Client: The target is an ACB domain-containing protein, with this sequence: MGLKEDFDKAAEEAKALPDNTSNDDKLSLYGLFKQATVGDNTTSRPGIFEPKGKAKWDAWDKEKGKSKEEAMQAYIDLVQSLKAKYGA

The starting minibinder is: SGLTPEEYDRAILPGWEEEQKRERAIIKPMYPEILRLRDIARARVAAAPTPEEEALLTRLEDMTEGKFPGANVETFEKLIALAREVLGQ

Here is the predicted structure of the unmutated complex.
């Protein structure tokens, strides 16, 4: 099974994390998913009226510089870590 | 096959897009009051600053520059209330 298939499986597993998964952990998953699927963030940061958009943007921007392949692996590793943390 | 970005967003951050739309509608009308209080705080600090007024001004300027972490309806409301109390407004 290749990296892309492992990444797709991890993304499905992330959907099953329990509702009490913290927003910080959810944002970390989001940021790595965006880096893995889109690559570096080249968009403008949302403004004062979009606080949740800013949080998502910041989470993605934090991963800037990772190759898509590195982000896929980091995403897979994070999902495994969160499954252990939340008992999933 | 993988999730589209929109599908992933909704699966991992459920309700965030809808909550942001609702929050924006509440926050946007508060902005003129934030600016009014910031301008008063600027004048106070320029004239005869107290540590309390300086701290307040920093928070008001951080908010208007988009630097205020955790911005939401509650934090906007709390900052306005604090500013009114500190500035006698």
């Amino acid at each position: 099974m290749g990296l892309k298939e492992d990444f797709d499986k991890a993304a499905e597993e992330a959907k099953a994390l329990p509702d009490n998964t913290s927003n910080d952990d959810k944002l970390s998953l989001y940021g790595l998913f965006k880096q893995a699927t889109v690559g570096d963030n080249t968009t403008s940061r949302p403004g004062i009226f979009e606080p949740k958009g800013k949080a998502k943007w910041d989470a993605w921007d934090k991963e800037k510089g990772k190759s898509k392949e590195e982000a896929m692996q980091a995403y897979i590793d994070l999902v495994q870590s969160l499954k252990a943390k939340y008992g999933a | 096959s993988g999730l589209t970005p929109e599908e992933y967003d909704r699966a991992i951050l459920p309700g965030w897009e809808e909550e942001q739309k609702r929050e924006r509608a509440i926050i946007k009308p508060m902005y003129p009051e934030i600016l009014r209080l910031r301008d008063i705080a600027r004048a106070r600090v320029a004239a005869a600053p107290t540590p309390e007024e300086e701290a307040l001004l920093t928070r008001l300027e951080d908010m208007t520059e988009g630097k205020f972490p955790g911005a939401n309806v509650e934090t906007f409301e709390k900052l306005i209330a604090l500013a009114r109390e500190v500035l006698g407004q």

Consultant: All structures and outcomes discussed here are computed predictions, plausible but unconfirmed by measurement.

Client: Is binding to the target preserved in the binder variant with Tyr8His and Met63Leu?

Consultant: Preserved and improved, the predictions say. In the binder's first helix, His8 keeps tyrosine's packing against target Phe33 and Tyr75 and its hydrogen bond to Tyr75, and adds target Leu29. In the third helix, Leu63 rests against target Ile48, which methionine only grazes. Binder Leu3 and Pro5 also gain contact with target Ala11 and Phe33, respectively. Closer hydrophobic packing may explain the gain, though neither edit can be credited alone. This variant becomes the current lead.

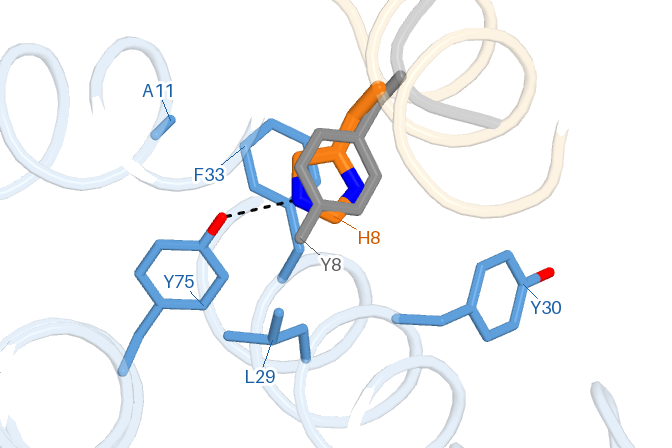
Tyr8His, with the old side chain gray, the new one orange, and target residues including Leu29, Phe33 and Tyr75 blue. Dashes in these pictures mark polar contacts in a single prediction; a bond that most other predictions lack is treated as absent in the text.

Client: Say whether Asp9Glu hurts or helps binding.

Consultant: Neither, as modelled. Both acids at this first-helix position lie against target Tyr30 and form a salt bridge with target Lys56, so the extra length seems to add nothing. Asp9 stays.

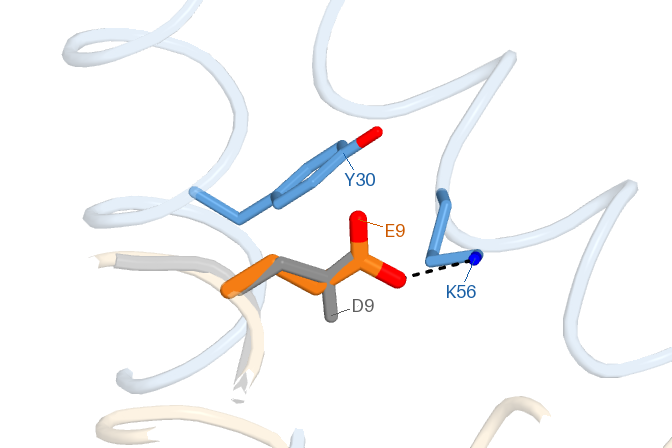
Asp9Glu beside target Tyr30 and Lys56.

Client: Comment on whether Ser1Glu favours or disfavours binding.

Consultant: It is predicted to do neither. At the binder's N-terminus, neither residue makes lasting contact with the target, so the new charge has no evident partner. Ser1 stays.

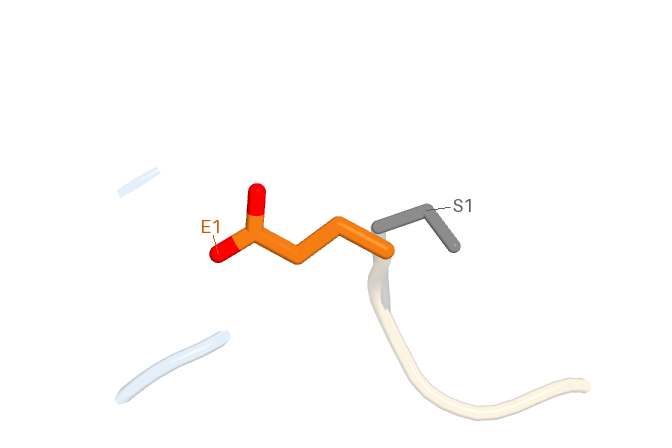
Ser1Glu, with no target residue near enough to draw.

Client: Is binding enhanced by Phe76Trp?

Consultant: Yes, predicted binding is enhanced. In the binder's fourth helix, phenylalanine meets target Ile48, while tryptophan reaches target Phe49 as well. The larger ring probably covers more of this hydrophobic loop. Trp76 joins the current lead.

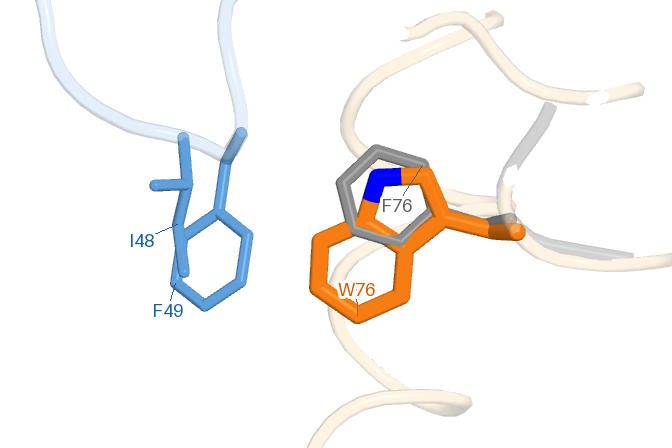
Phe76Trp beside target Ile48 and Phe49.

Client: Tell me plainly whether Gly2Asn with Gln20Glu helps or harms binding.

Consultant: Neither, really, by prediction. Near the binder's N-terminus, Asn2 gains a hydrogen bond to target Lys4, and Ser1 gains one to target Glu12. In the second helix, Glu20 keeps the hydrogen bonds to the backbone of target Lys52 and Gly53 but loses that to Phe49, plausibly because it lacks glutamine's amide donor. Binder Ile27 also leaves target Pro51. Gains and losses may cancel, and neither edit is kept.

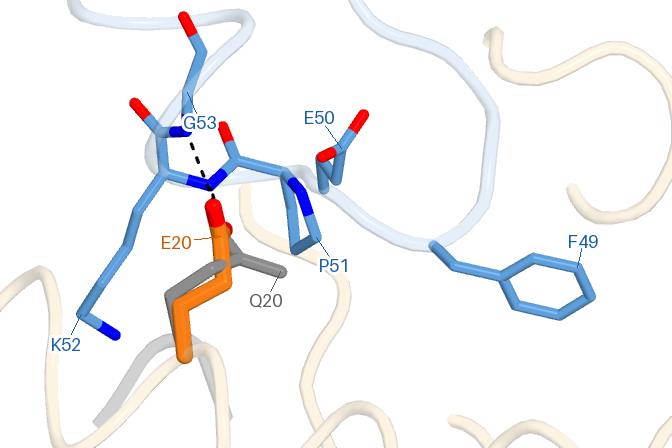
Gln20Glu beside the target stretch from Phe49 to Gly53.

Client: Briefly: Asp9Glu, now with Trp76 present, and binding?

Consultant: Again, no appreciable predicted effect. Either acid keeps the contact with target Tyr30 and the salt bridge to target Lys56. The current lead stands.

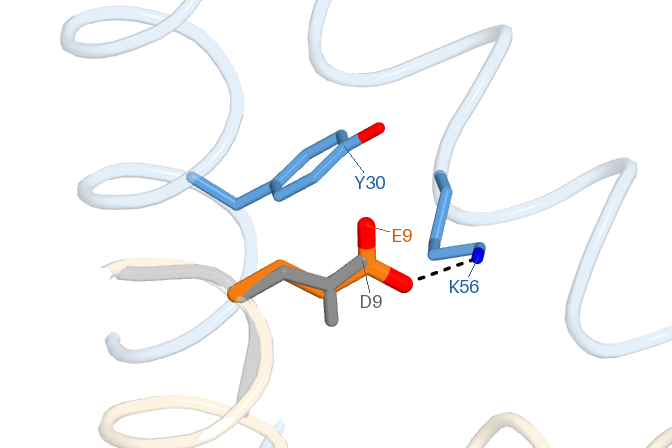
Asp9Glu with target Tyr30 and Lys56.

Client: Is binding preserved in the Ala71Leu variant?

Consultant: No, it's predicted to be reduced. Ala71, in a binder loop, only brushes target Pro51. Leucine also skims target Lys52 and Ala55 without settling against any of them. The spot may suit a small residue, but the contacts don't clearly explain the drop. Ala71 stays.

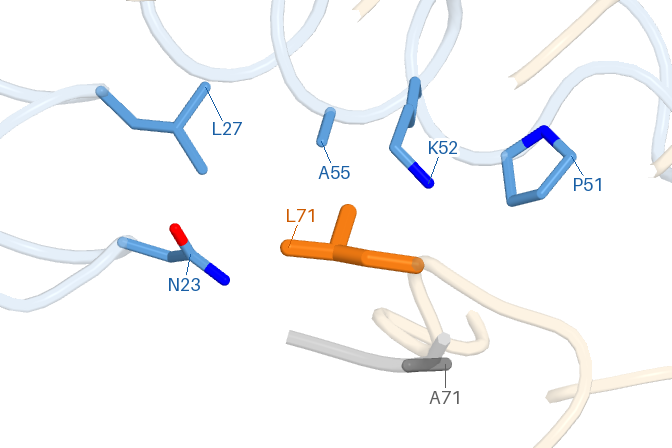
Ala71Leu near target Pro51, Lys52 and Ala55, with the old binder laid onto the new pose.

Client: Say whether Pro29Ala hurts or helps binding.

Consultant: It helps, in the predictions. Neither residue holds a contact with the target, and binder Trp76 even loses target Phe49, so contacts don't account for it. Position 29 lies in the binder's second helix, where proline cannot donate a backbone hydrogen bond. Alanine may therefore steady a helix that carries much of the interface. Ala29 joins the current lead.

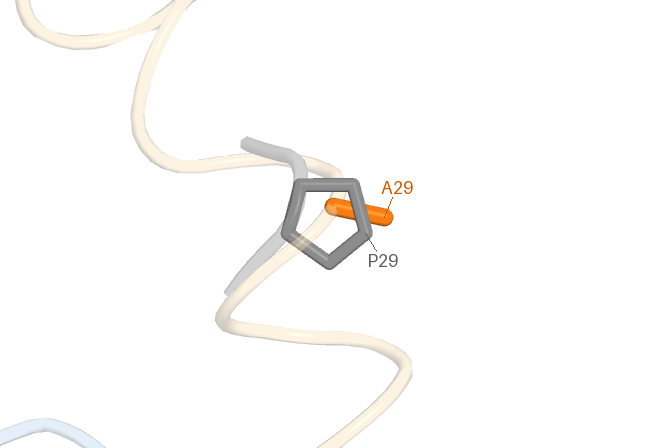
Pro29Ala, with no target residue near enough to draw.

Client: Comment on whether Ser1Lys with Gly2Lys favours or disfavours binding.

Consultant: The pair does neither, as computed. Like the residues they replace at the binder's tip, both lysines merely graze the target around Asp8, apparently without a firm salt bridge. Binder His8 loses target Leu29. Neither edit is kept.

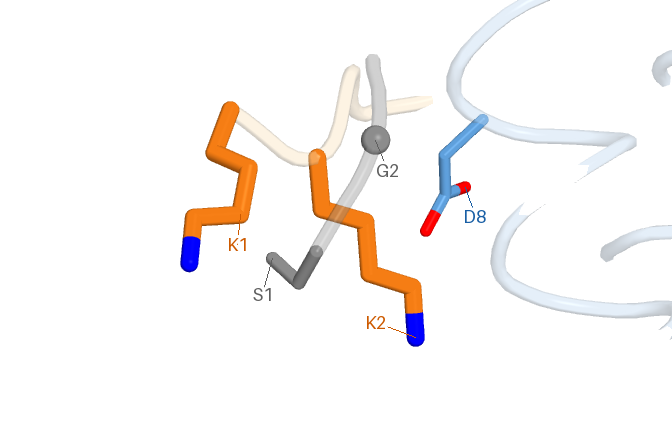
Ser1Lys and Gly2Lys near target Asp8, with the old binder laid onto the new pose.

Client: Is binding enhanced by Leu13Tyr with Ala71Trp?

Consultant: No, predicted binding is greatly diminished. Leu13, in the loop after the binder's first helix, nestles against target Lys26, Tyr30 and Lys56; tyrosine keeps only Lys26 and adds Leu27. Binder Trp71 presses on target Asn23, Pro51 and Lys52. Despite some gains elsewhere, binder Trp16, Gln20 and Glu23 each lose an interaction, with target Asn23, Phe49 and Lys52 respectively. The bulky rings may displace the second helix, though the blame can't be divided. Both edits are dropped.

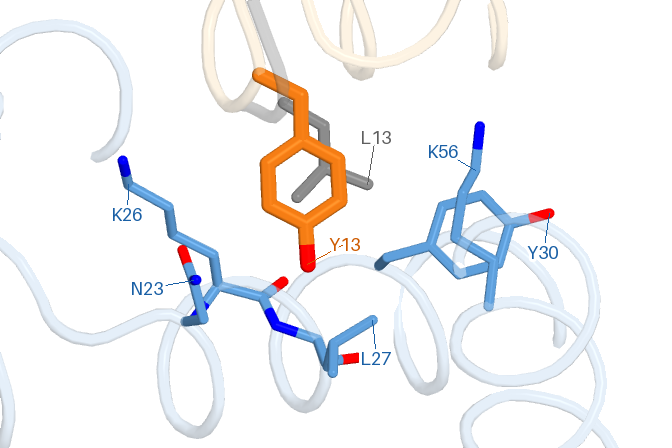
Leu13Tyr among target Lys26, Leu27, Tyr30 and Lys56.

Client: Tell me plainly whether Ile12Glu helps or harms binding.

Consultant: It harms predicted binding severely. Ile12, in the binder's first helix, fits against target Ala14, Lys26 and Leu29. With glutamate, the binder can't be placed reliably, so its new contacts are unknown. Burying a charge in this largely nonpolar patch is the likely cost. Ile12 stays.

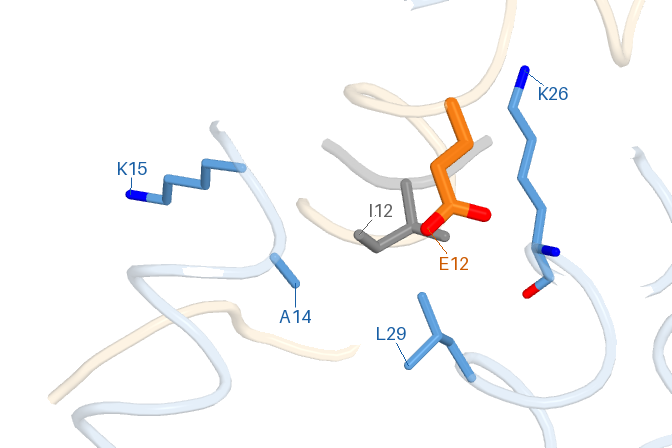
Ile12Glu with target Ala14, Lys15, Lys26 and Leu29.

Client: Briefly: Glu23Val and binding?

Consultant: It is expected to impair it greatly. Glu23, in the binder's second helix, lies against target Pro51 and Lys52 and forms a salt bridge with that lysine. Short, uncharged valine retains only Pro51, which suggests that pairing with Lys52 matters. Glu23 stays.

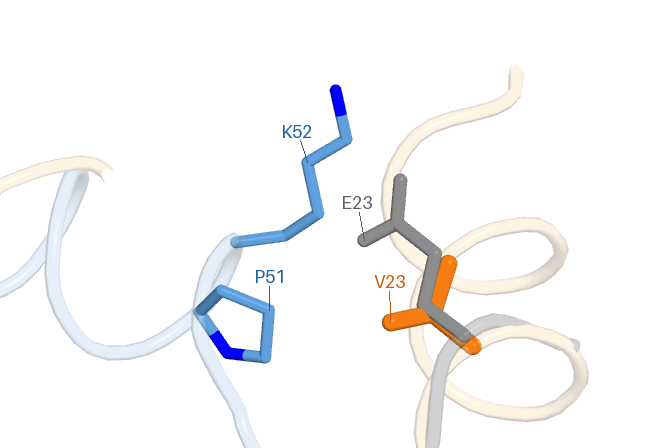
Glu23Val beside target Pro51 and Lys52.

Client: Is binding preserved with Pro5Tyr and Asp9Val?

Consultant: No, it's reduced in the predictions. In the binder's first helix, Tyr5 keeps proline's contact with target Phe33 and adds target Lys34 and Tyr30, hydrogen-bonding to the latter. Val9 still meets Tyr30 but gives up the salt bridge to target Lys56. That loss may outweigh the gains, although contacts also shift at binder His8, Ile12 and Gln20, and neither edit is tested alone. Both are dropped.

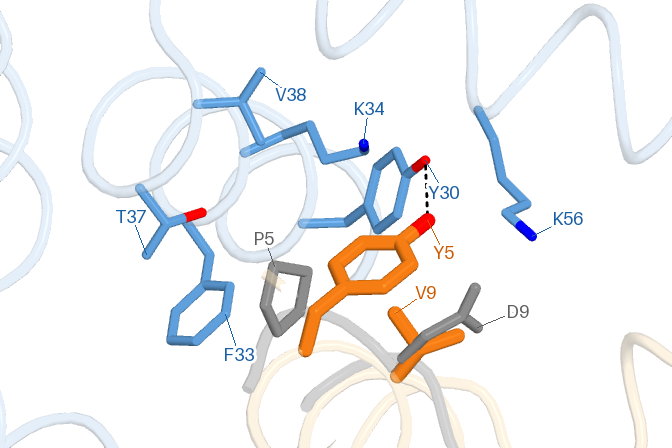
Pro5Tyr and Asp9Val near target Tyr30, Phe33, Lys34 and Lys56.

Client: Say whether Ile12Met hurts or helps binding.

Consultant: Neither, as modelled. Methionine keeps target Ala14 and Leu29 and trades Lys26 for Lys15, while binder Leu13 shifts from target Lys26 to Leu27. Set beside the glutamate result, this suggests that nonpolar character matters more here than exact shape. Ile12 stays.

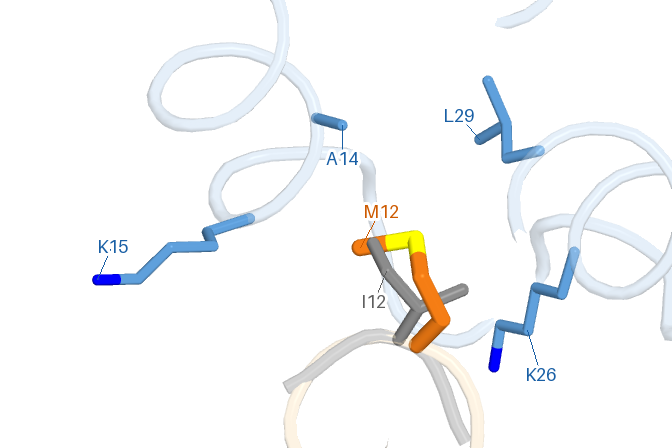
Ile12Met with target Ala14, Lys15, Lys26 and Leu29.

Client: Comment on whether Lys28Arg favours or disfavours binding.

Consultant: It does neither, by prediction. From the binder's second helix, both residues lean on target Phe49, and either long, positive side chain can plausibly lie along that ring. Lys28 stays.

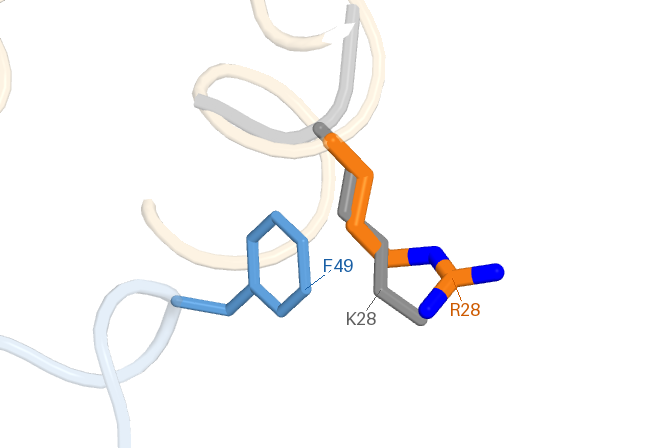
Lys28Arg beside target Phe49.

Client: Is binding enhanced by Ala11Lys?

Consultant: No, predicted binding is essentially unaltered. Either residue at this first-helix position touches target Lys15. The flexible new lysine can presumably turn its charge toward solvent and avoid repulsion. Ala11 stays in the binder.

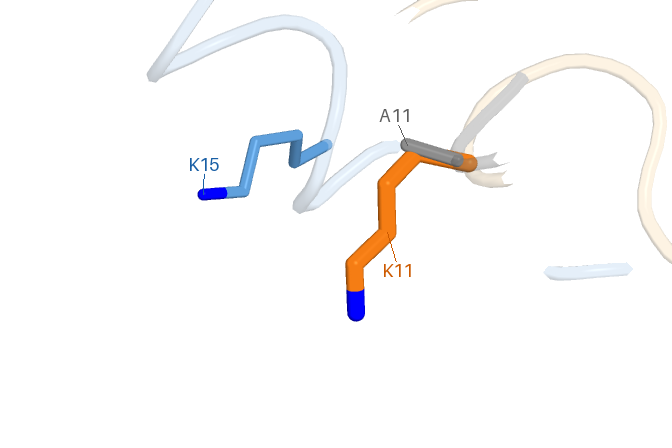
Ala11Lys beside target Lys15.

Client: Tell me plainly whether Gly2Ser helps or harms binding.

Consultant: Neither, really, as computed. Serine forms hydrogen bonds to target Lys4 and Asp8, which glycine hardly reaches, while binder His8 loses target Leu29. Such bonds at a chain end compete with water and may be worth little. Gly2 stays.

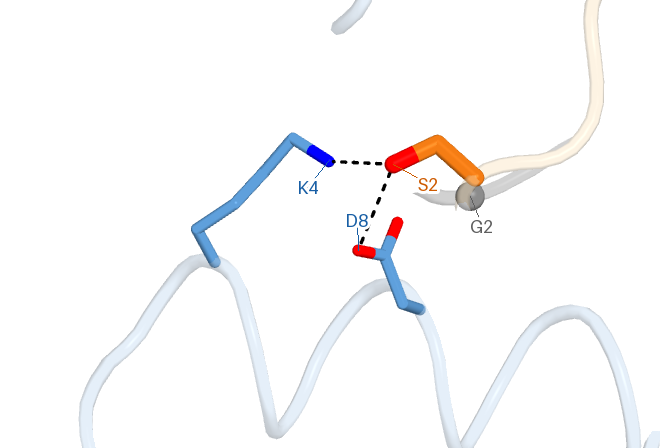
Gly2Ser beside target Lys4 and Asp8.

Client: Briefly: Leu13Val with Gln20His, and binding?

Consultant: The pair sharply impairs predicted binding. The shorter Val13 loses target Tyr30 and Lys56 and scarcely reaches Lys26. His20 keeps only target Glu50, forfeiting the hydrogen bonds to the backbone of Phe49, Lys52 and Gly53. Binder Asp9 also slips off target Tyr30. Lost packing and lost bonds could both contribute, and neither edit is kept.

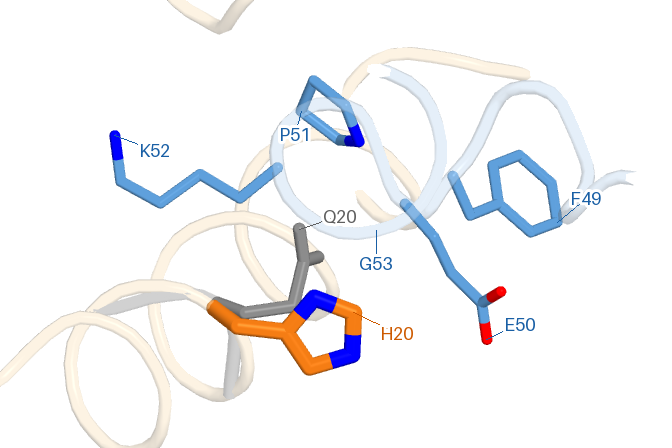
Gln20His beside the target stretch from Phe49 to Gly53.

Client: Is binding preserved in the Arg24Trp variant?

Consultant: No, it's expected to be reduced. Arg24, in the binder's second helix, rests on target Phe49 and forms a salt bridge with target Glu50. Tryptophan touches both but is neutral, and its packing apparently can't replace the charge pair. Arg24 stays.

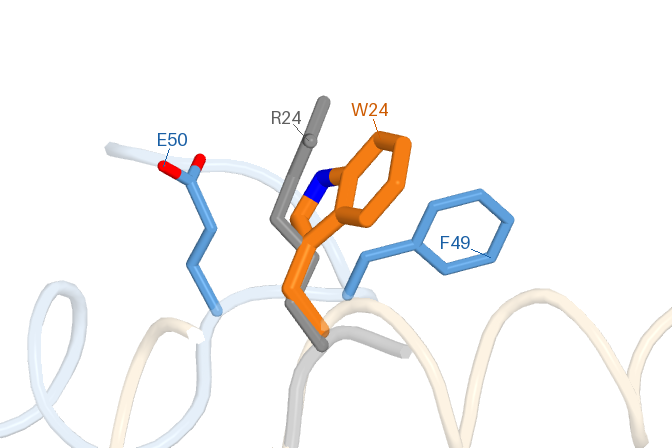
Arg24Trp beside target Phe49 and Glu50.

Client: Which design is best overall?

Consultant: The one carrying Tyr8His, Pro29Ala, Met63Leu and Phe76Trp, which is predicted to bind far better than the start. Its sequence is: SGLTPEEHDRAILPGWEEEQKRERAIIKAMYPEILRLRDIARARVAAAPTPEEEALLTRLEDLTEGKFPGANVETWEKLIALAREVLGQ

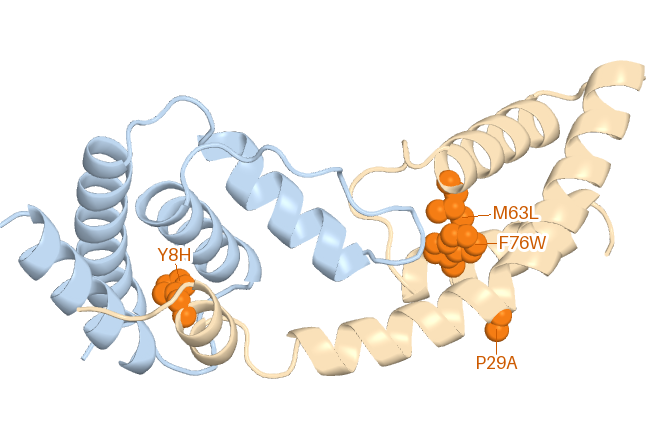
The whole final complex, with the target pale blue, the binder pale orange, and side chains that differ from the start as orange spheres.

Client: What does this target want from a binder?

Consultant: Against the target's helices, the predictions favour nonpolar packing: isoleucine or methionine at binder position 12 by target Ala14 and Leu29, and leucine at 13 by target Tyr30. Binder His8 supplies a ring that hydrogen-bonds to target Tyr75, and binder Trp16, never varied, spans target Asn23, Leu27, Lys52 and Lys56.

They also favour matched charges: either acid at binder position 9 for target Lys56, glutamate at 23 for target Lys52, and arginine at 24 for target Glu50. Binder Gln20 bonds to the nearby target backbone. Target Ile48 and Phe49 suit large side chains, with binder Ile27, Lys28, Tyr31 and Trp76 covering them between them, and alanine is preferred to proline at binder position 29.

The predictions argue against an acid at binder position 12, against giving up salt bridges, and against bulk at 71. Resizing Leu13 or placing histidine at 20 also looks risky, though that evidence comes only from paired edits. Polar additions at the binder's N-terminus bring no clear predicted benefit.